# Substitutions in a nanobody against a helix-turn-helix protein

The target is a helix-turn-helix domain-containing protein from Thermoactinomycetaceae.

Target sequence: MNLKALAAVRKRRNITQVQIAKALGINRSTYNRIERGEIEMKAIYLPIISKELGLEIDELSKVLFFNFDVA

Starting nanobody, numbered sequentially along the chain: QVQLVESGGGLVQAGGSLRLSCAASGSVLSILAAGWYRQAPGKQRELVAVIFSSGRTEYADSVEGRSTISSDNAKNTVYLQLSSLKPEDTAVYYCNALIVTLSNPGSIKLYWGQGTQVTVSS

Co-folded model of the target and the binder:
């Protein structure tokens, strides 16, 4: 799952980890661990992350799905 | 947990068709995205097709017009229909999927299948 691409999209849109974490009802350090792959991404977070990033679910799914190490 | 199993590969003559299947079994709630990749001997693995939960599809240029990706959500199965096959299509075909698991509250994970061989003879 491409969490580096997720972080890159968030940064490109000038959205902080604090903003996402607040919308999720978790602390920023927990969200940082999710982006680092240390904590599992919960399915209930997807609609909220999608809204905060301004992405449709398919667009967010595409960000998470593609591995840049595969042609 | 979750396992992806490809099937439908085999030996086929040039100009022929095959339908590959990727069945997701285990604790599957839904499939957010699924794709087919292929790897020919001595080459890098390349994308063939992808399908998203909305039904949207994307195809690699090399197979556009000769392949169709589809899904049967009731069976948690993704298909790749290959037609007008060429010897250059000879490869191991792999599926992968971004899956919502049945764990509470449900996690999102990416899974890979083990691959199925497609061999196209002239």
């Amino acid at each position: 799952m491409n969490l580096k691409a997720l972080a890159a999209v968030r940064k490109r849109r000038n959205i902080t980890q604090v903003q996402i974490a607040k919308a999720l009802g978790i602390n920023r350090s927990t969200y940082n661990r999710i982006e680092r792959g240390e904590i599992e991404m919960k399915a209930i977070y997807l609609p909220i992350i999608s809204k905060e990033l301004g992405l449709e679910i398919d667009e967010l799914s595409k960000v998470l799905f593609f591995n840049f190490d595969v042609a | 947990q979750v396992q992806l199993v490809e099937s439908g590969g085999g030996l086929v003559q040039a100009g022929g068709s095959l339908r590959l299947s990727c069945a997701a079994s285990g604790s599957v709630l839904s499939i957010l995205a699924a794709g087919w990749y292929r790897q020919a001997p001595g080459k890098q693995r390349e994308l063939v097709a992808v399908i998203f939960s909305s039904g949207r599809t994307e195809y690699a240029d090399s197979v556009e017009g000769r392949s169709t990706i589809s899904s049967d959500n009731a069976k948690n199965t993704v298909y790749l229909q290959l037609s007008s096959l060429k010897p250059e299509d000879t490869a191991v075909y792999y599926c992968n999927a971004l899956i919502v698991t049945l764990s509470n509250p449900g996690s999102i994970k990416l899974y890979w299948g083990q691959g199925t061989q497609v061999t196209v003879s002239s």

All structures and binding effects described here come from computed models of the complex, not from measurements.

## Step 1: A33K/F52Y

A33K/F52Y is predicted to weaken binding greatly, so the starting design remains the incumbent. There, Ala33 in CDR1 touches the target's Phe65, while Phe52 in CDR2 lies along the target's helical Asp58, Ser61 and Lys62. A long, charged lysine may fit poorly beside the Phe65 ring, but the variant cannot be placed reliably and neither substitution is isolated.

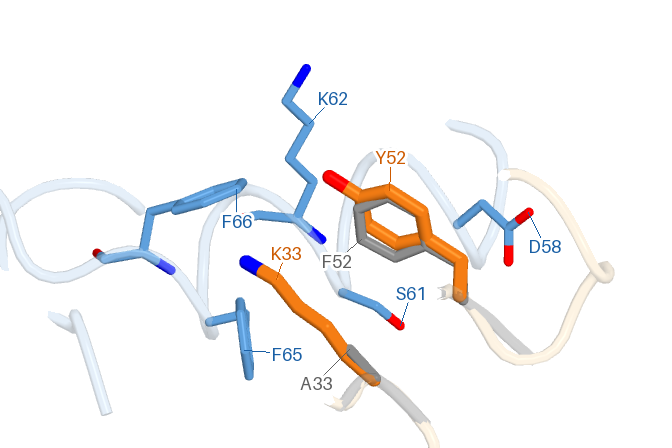
F52Y and A33K laid onto the earlier pose near the target's Asp58, Lys62 and Phe65, with old side chains gray, new ones orange and target residues blue. Only one of the repeated predictions is pictured each time, with dashes for its possible hydrogen bonds; the discussion ignores those that don't recur across predictions.

## Step 2: G106S/S107Y/I108L/K109Y

With G106S/S107Y/I108L/K109Y in CDR3, predicted affinity decreases sharply. In the incumbent, Gly106 and Ile108 form backbone hydrogen bonds with the target's Ala43 and Met41. Ser107 hydrogen-bonds to the target's Glu40, and Lys109 forms a salt bridge with it. The variant gives up that positive charge and adds bulky rings, either of which could matter, though its binding mode is too uncertain to tell.

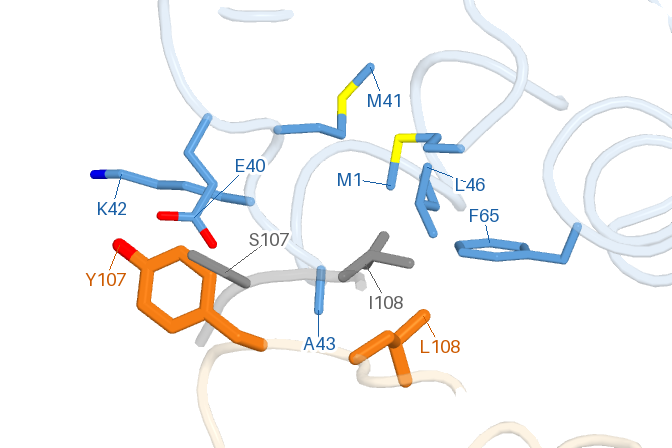
I108L and S107Y with the target's Met1, Glu40, Met41, Ala43 and Leu46.

## Step 3: L32F/A34I/G106M/I108V

The L32F/A34I/G106M/I108V variant is expected to be a much weaker binder. In CDR1, Phe32 keeps leucine's contact with the target's Leu46, and position 34 still only grazes the target's Phe65. In CDR3, both backbone hydrogen bonds survive, although the shorter Val108 no longer nestles against the target's Met41 and Lys42. With so much preserved, and some contacts gained elsewhere, the interface does not account for a loss this large.

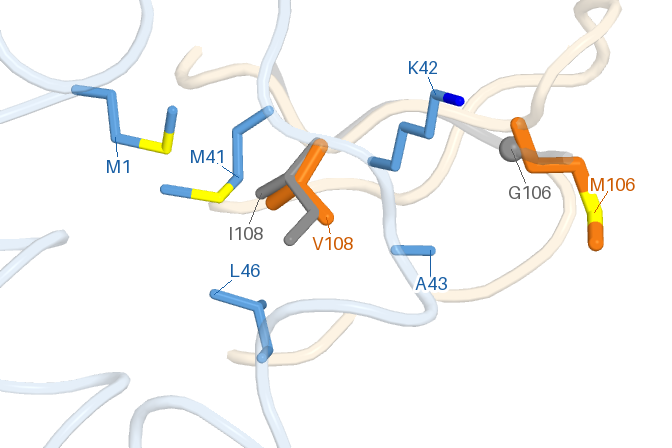
I108V and G106M with the target's Met41, Lys42, Ala43 and Leu46.

## Step 4: A34V

On its own, A34V is predicted to diminish binding. Neither alanine nor valine at this CDR1 position makes much contact with the target's Phe65. Elsewhere, the nanobody's Leu98 reaches Phe65 while its Leu110 loses the target's Met1. The added bulk may disturb neighboring nanobody residues without supplying useful contact of its own.

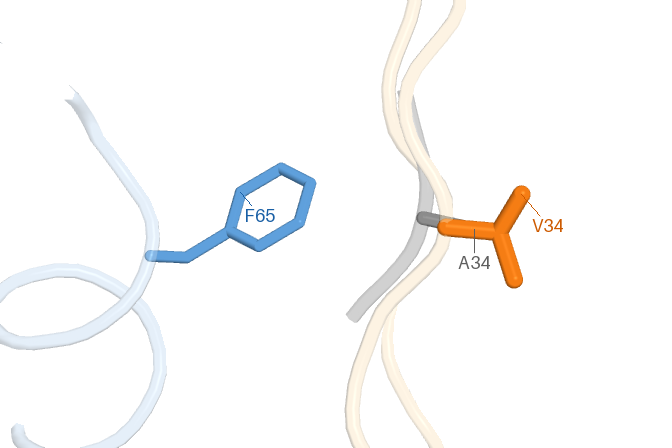
A34V beside the target's Phe65.

## Step 5: L98E/V100Y

Predicted affinity decreases steeply with L98E/V100Y. In the incumbent's CDR3, Leu98 rests against the target's Met1 and Ser61, and Val100 against its Ala43. Glutamate would bring a charge into largely nonpolar surroundings, and tyrosine needs far more room than valine. Both are plausible problems, but no dependable model of this complex emerges.

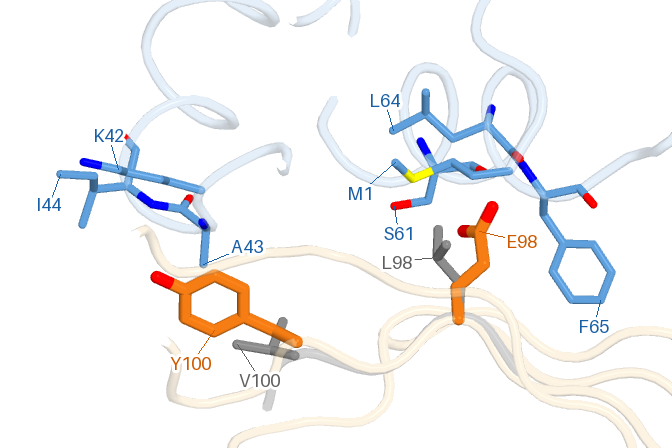
L98E and V100Y laid onto the earlier pose near the target's Met1, Ala43, Ser61 and Phe65.

## Step 6: A33W/N96V/A97W/L110V

A33W/N96V/A97W/L110V is predicted to weaken binding severely. All these positions surround the target's Phe65: Ala33 in CDR1 and Asn96 and Leu110 in CDR3 touch it, and Ala97 lies at its fringe. Replacing alanines with tryptophans could overfill this space. Because the variant's position on the target is unresolved, crowding remains a guess.

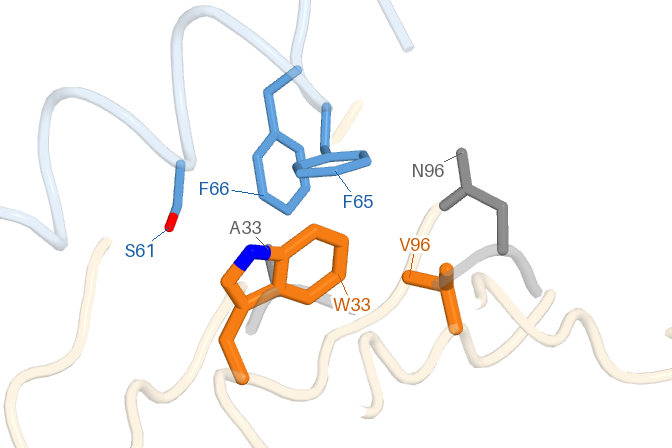
A33W and N96V with the target's Ser61, Phe65 and Phe66.

## Step 7: L32V/F52N/R56Y/L98K

L32V/F52N/R56Y/L98K is expected to give a far weaker binder, and its docking is uncertain. The substitutions shorten the CDR1 residue that meets the target's Leu46, remove the CDR2 ring from the target's helix, and put a charge in CDR3 near the target's Met1. The nanobody's Arg56 has only marginal contact with the target's Asp58 to lose. Reduced nonpolar contact is a reasonable explanation for the set as a whole.

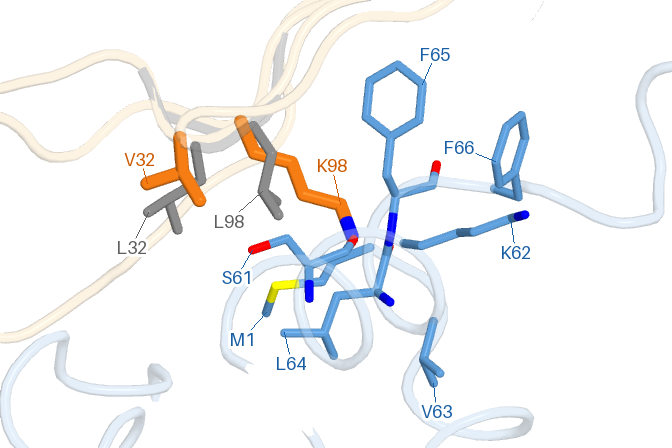
L98K and L32V laid onto the earlier pose near the target's Met1, Ser61, Leu64 and Phe65.

## Step 8: G106D

The single substitution G106D is predicted to diminish binding greatly. Asp106 keeps the backbone hydrogen bond to the target's Ala43, but its CDR3 neighbors loosen: Val100 loses contact with Ala43, and Ser107 no longer lies snugly against the target's Glu40. Aspartate may alter the loop's preferred shape or bring an unfavorable charge toward Glu40. Keeping a hydrogen bond does not ensure that the surrounding fit survives.

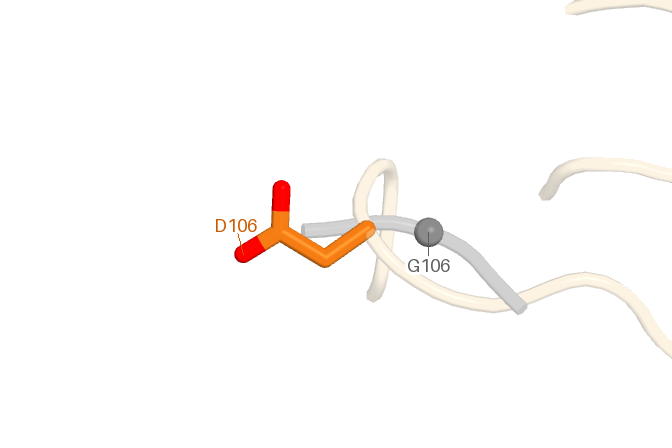
G106D, with no target residue close enough to be drawn.

## Step 9: L32M/A33L/F52D/V100W

For L32M/A33L/F52D/V100W, predicted affinity decreases drastically. Aspartate replaces the CDR2 ring beside the target's Asp58, which could set like charges against each other. Meanwhile, larger side chains arrive at position 33, facing the target's Phe65, and position 100, facing its Ala43. The model offers no trustworthy arrangement in which to weigh these effects, or that of methionine near the target's Leu46.

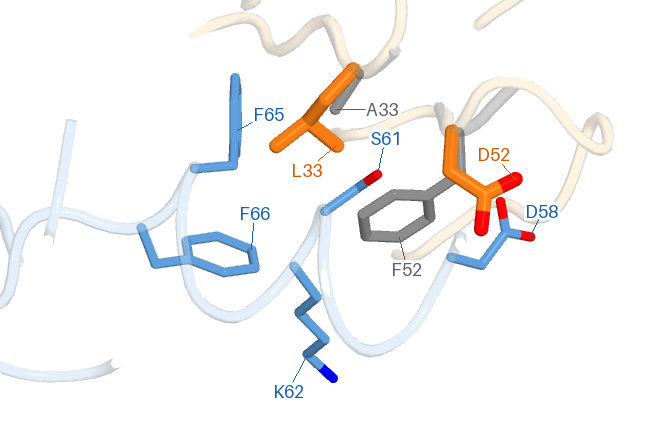
F52D and A33L laid onto the earlier pose near the target's Asp58, Lys62 and Phe65.

## Step 10: G35E/G106L

G35E/G106L is predicted to weaken binding substantially. Glu35 in CDR1 presses against the target's Phe65, which glycine hardly reaches, while the nanobody's Val50 loses both Phe65 and the adjacent Phe66. Leu106 retains the backbone bond to the target's Ala43, but Ser107 loses its hydrogen bond to the target's Glu40. Trading valine for a carboxylate against an aromatic ring looks unfavorable, although either substitution could drive the loss.

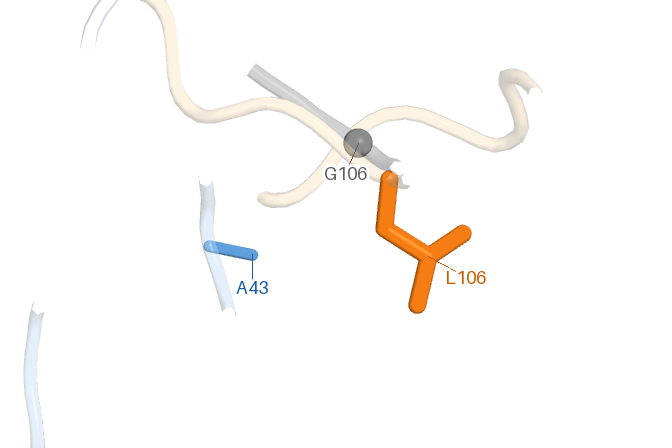
G106L beside the target's Ala43.

## Step 11: A34L

A34L is expected to make the nanobody a weaker binder, leaving the starting design as the incumbent. Like alanine, Leu34 only skims the target's Phe65. The nanobody's Tyr37 gains contact with Phe65 and its Glu58 with the target's Lys62, so the contacts do not explain the decline. Together with A34V, this suggests that position 34 prefers a small residue, perhaps for the nanobody's own packing.

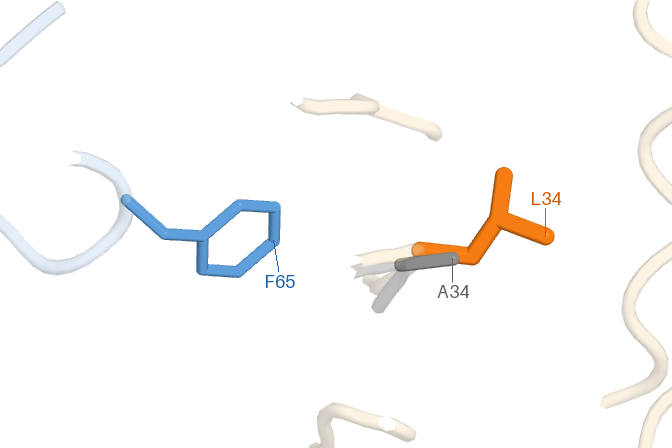
A34L near the target's Phe65.

## Step 12: L110Q

L110Q is predicted to strengthen binding, and the variant becomes the incumbent. Leucine at this CDR3 position offers only nonpolar contact with the target's Met1 and Phe65. Glutamine still lies against Met1 and now hydrogen-bonds to the backbone of both residues. The framework's Tyr37 also reaches Phe65, though Leu98 loses the target's Ser61. The gain probably comes from the amide satisfying backbone groups beside these hydrophobic side chains.

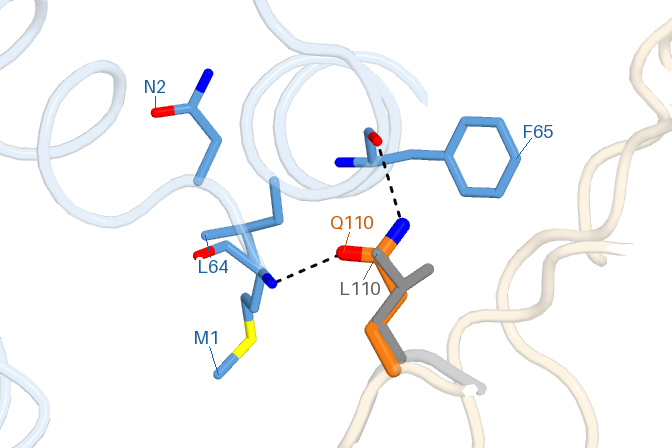
L110Q with the target's Met1, Asn2, Leu64 and Phe65.

## Step 13: G35Y/L98W/G106E/Q110D

Against the new incumbent, G35Y/L98W/G106E/Q110D is predicted to diminish binding sharply, and no credible complex is found. Large rings replace Gly35 near the target's Phe65 and Leu98 beside its Met1. Glu106 introduces the charge already tried in G106D, while Asp110 is shorter than glutamine and cannot donate side-chain hydrogen bonds. Any of these could contribute.

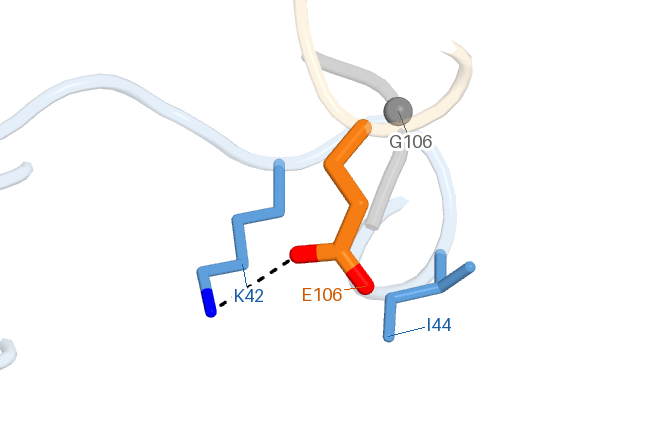
G106E with the target's Lys42 and Ile44.

## Step 14: F52Y/S107T

Predicted affinity increases with F52Y/S107T, and both substitutions join Gln110 in the incumbent. Tyr52 stays against the target's Asp58 and Lys62 but leaves Ser61. Thr107 touches the target's Glu40 and now Met41, without serine's hydrogen bond, while neighboring Ile108 loses some contact. Tyrosine's hydroxyl may suit its charged surroundings, and threonine's methyl adds packing surface, but their shares cannot be separated. The result also points to A33K as the likelier problem in step 1.

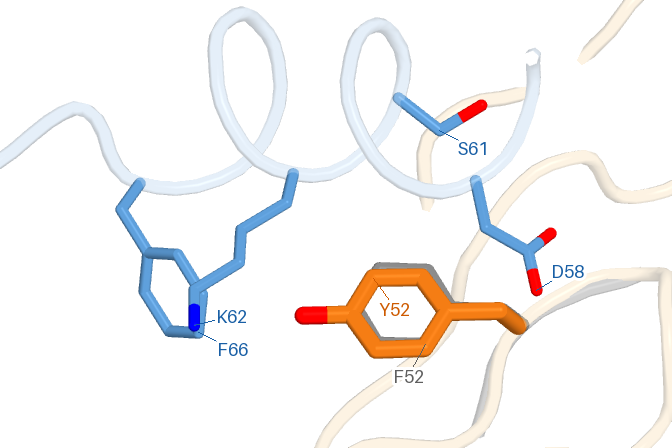
F52Y with the target's Asp58, Ser61, Lys62 and Phe66.

## Step 15: A33G

A33G is expected to produce a much weaker binder and is not kept. Without the methyl group, position 33 has little contact with the target's Phe65, and neighboring Leu32 comes away from the target's Leu46. Gains by the nanobody's Tyr52 and Leu98 do not compensate. Since glycine frees the backbone, alanine may matter partly by holding CDR1 in shape.

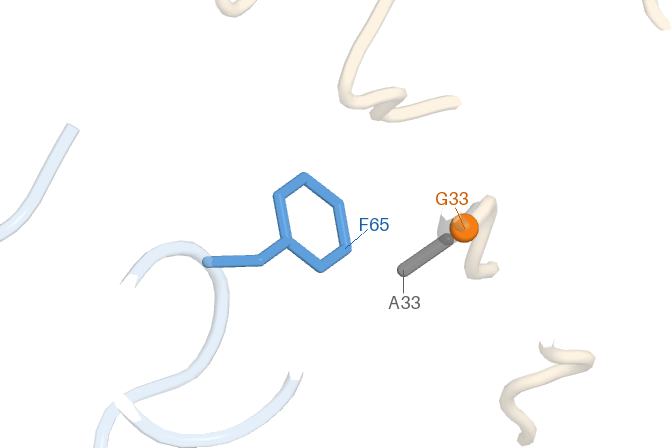
A33G beside the target's Phe65.

## Step 16: L32W/V100I/G106P/I108V

L32W/V100I/G106P/I108V is predicted to boost binding, and this variant takes over as the incumbent. Where Leu32 meets only the target's Leu46, Trp32 also spans its Ile57, Leu60, Ser61 and Leu64, a mostly hydrophobic helical surface well suited to a broad ring. The nanobody's Leu98 adds contact with Ser61, Leu64 and Phe65, while its Ala33 loses Phe65.

In CDR3, Ile100 stays against the target's Ala43, and Val108 touches its Met1, Met41 and Leu46. Both backbone hydrogen bonds persist; proline can still accept one through its carbonyl and may stiffen the loop. Trp32 is the most visible change, but no variant isolates its contribution.

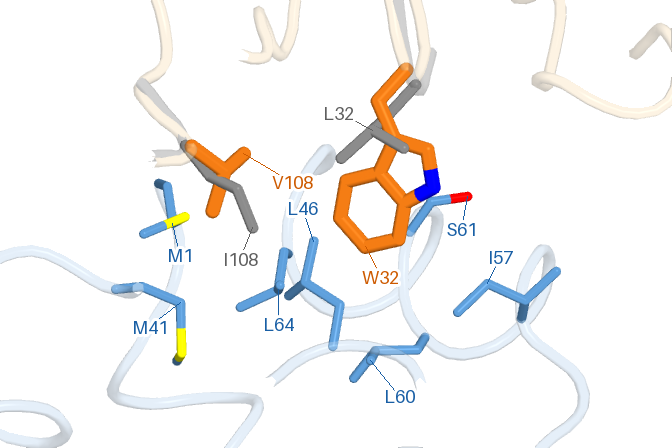
I108V and L32W with the target's Met41, Leu46, Ile57, Leu60 and Leu64.

## Step 17: G35Y/S53N/L98F/Q110F

With G35Y/S53N/L98F/Q110F, predicted affinity decreases heavily. Phe110 cannot make glutamine's hydrogen bonds to the target's backbone, and Asn53 alters a CDR2 residue that hydrogen-bonds to the target's Asp58 in the incumbent. The new rings at 35, 98 and 110 would also compete for room around the target's Phe65. These remain inferences, since the variant settles into no convincing position.

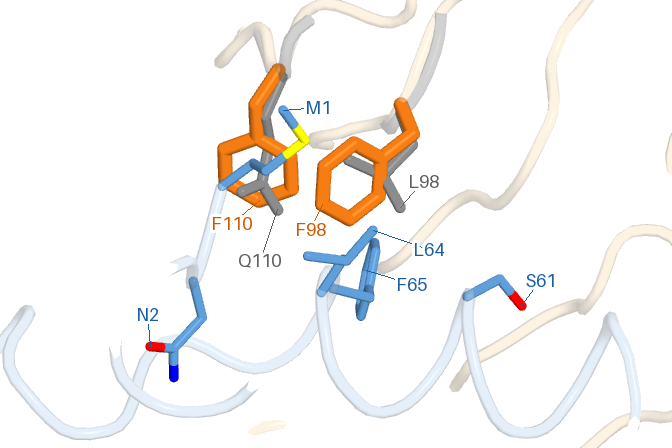
L98F and Q110F laid onto the earlier pose near the target's Met1, Leu64 and Phe65.

## Step 18: Q110S

Q110S is predicted to weaken binding, so glutamine stays. Serine still touches the target's Met1 but loses the hydrogen bonds to the backbone of Met1 and Phe65. Read alongside L110Q, this suggests that the position needs both polarity and reach: leucine lacks the first and serine the second.

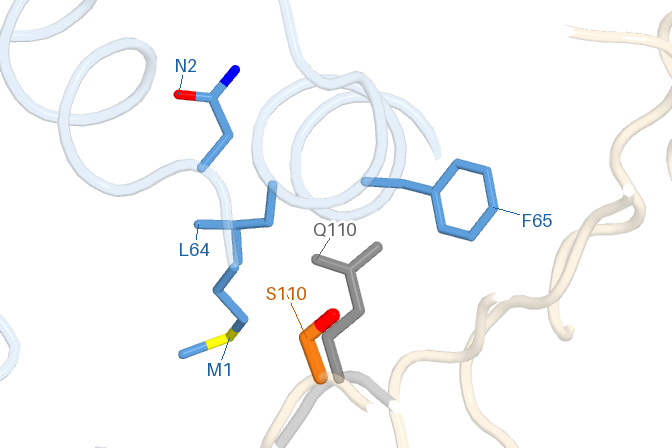
Q110S with the target's Met1, Asn2, Leu64 and Phe65.

## Step 19: Y52T

The Y52T variant is expected to be a weaker binder and is set aside. Thr52 still touches the target's Asp58 and Lys62 and adds a hydrogen bond to Asp58. The nanobody's Arg56 also gains a salt bridge with the target's Glu56, while its Leu98 loses the target's Ser61. The aromatic ring's broad surface is probably worth more than these polar gains, which must compete with water.

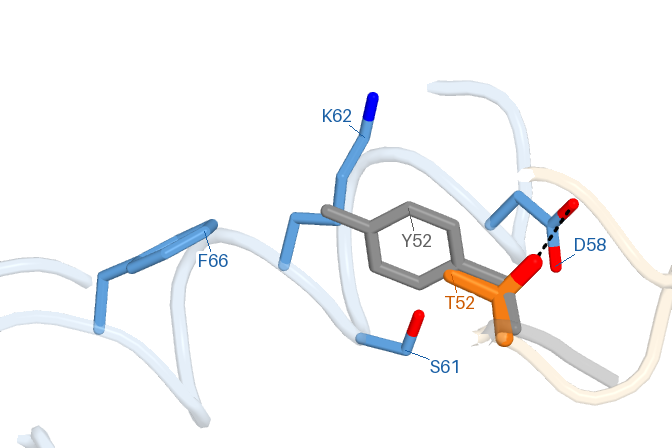
Y52T with the target's Asp58, Ser61, Lys62 and Phe66.

## The resulting design

The best design overall comes from step 16 and carries L32W/F52Y/V100I/G106P/S107T/I108V/L110Q. It is expected to be a much stronger binder than the starting nanobody, and its interface is modelled with confidence.

Final sequence: QVQLVESGGGLVQAGGSLRLSCAASGSVLSIWAAGWYRQAPGKQRELVAVIYSSGRTEYADSVEGRSTISSDNAKNTVYLQLSSLKPEDTAVYYCNALIITLSNPPTVKQYWGQGTQVTVSS

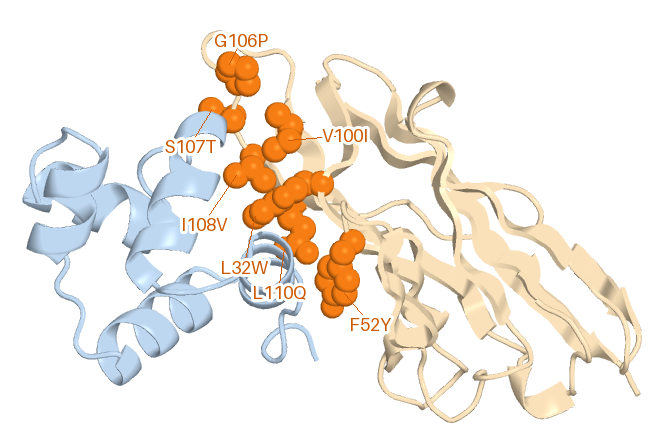
The whole final complex, with the target pale blue, the nanobody pale orange and side chains that differ from the start as orange spheres.

## What this target wants from a binder

The predictions favor close, mostly nonpolar coverage of the target's hydrophobic residues. The nanobody's Trp32 covers the target's Leu46, Ile57, Leu60 and Leu64, while its Tyr37, Leu47, Val50, Asn96 and Leu98 gather around Phe65 and Phe66. Near Phe65, the models favor retaining Ala33, Ala34, Gly35 and Leu98, and Gln110 supplies a long, neutral amide that reaches the target's backbone.

Along the target's charged helix face, they favor an aromatic residue at nanobody position 52, with Ser53 and Ser54 hydrogen-bonding to the target's Asp58 and the nanobody's Glu58 pairing with the target's Lys62. CDR3 fares best with aliphatic residues at 100 and 108 and with Pro106 and Val108 bonded to the backbone of the target's Ala43 and Met41. The nanobody's Thr107 and Lys109 meet the target's Glu40 with a hydrogen bond and a salt bridge.

Single substitutions argue against glycine at 33, valine or leucine at 34, threonine at 52, aspartate at 106 and serine at 110. Bulky or charged replacements at 33, 35 and 98 also look worth avoiding, although that evidence comes only from combinations.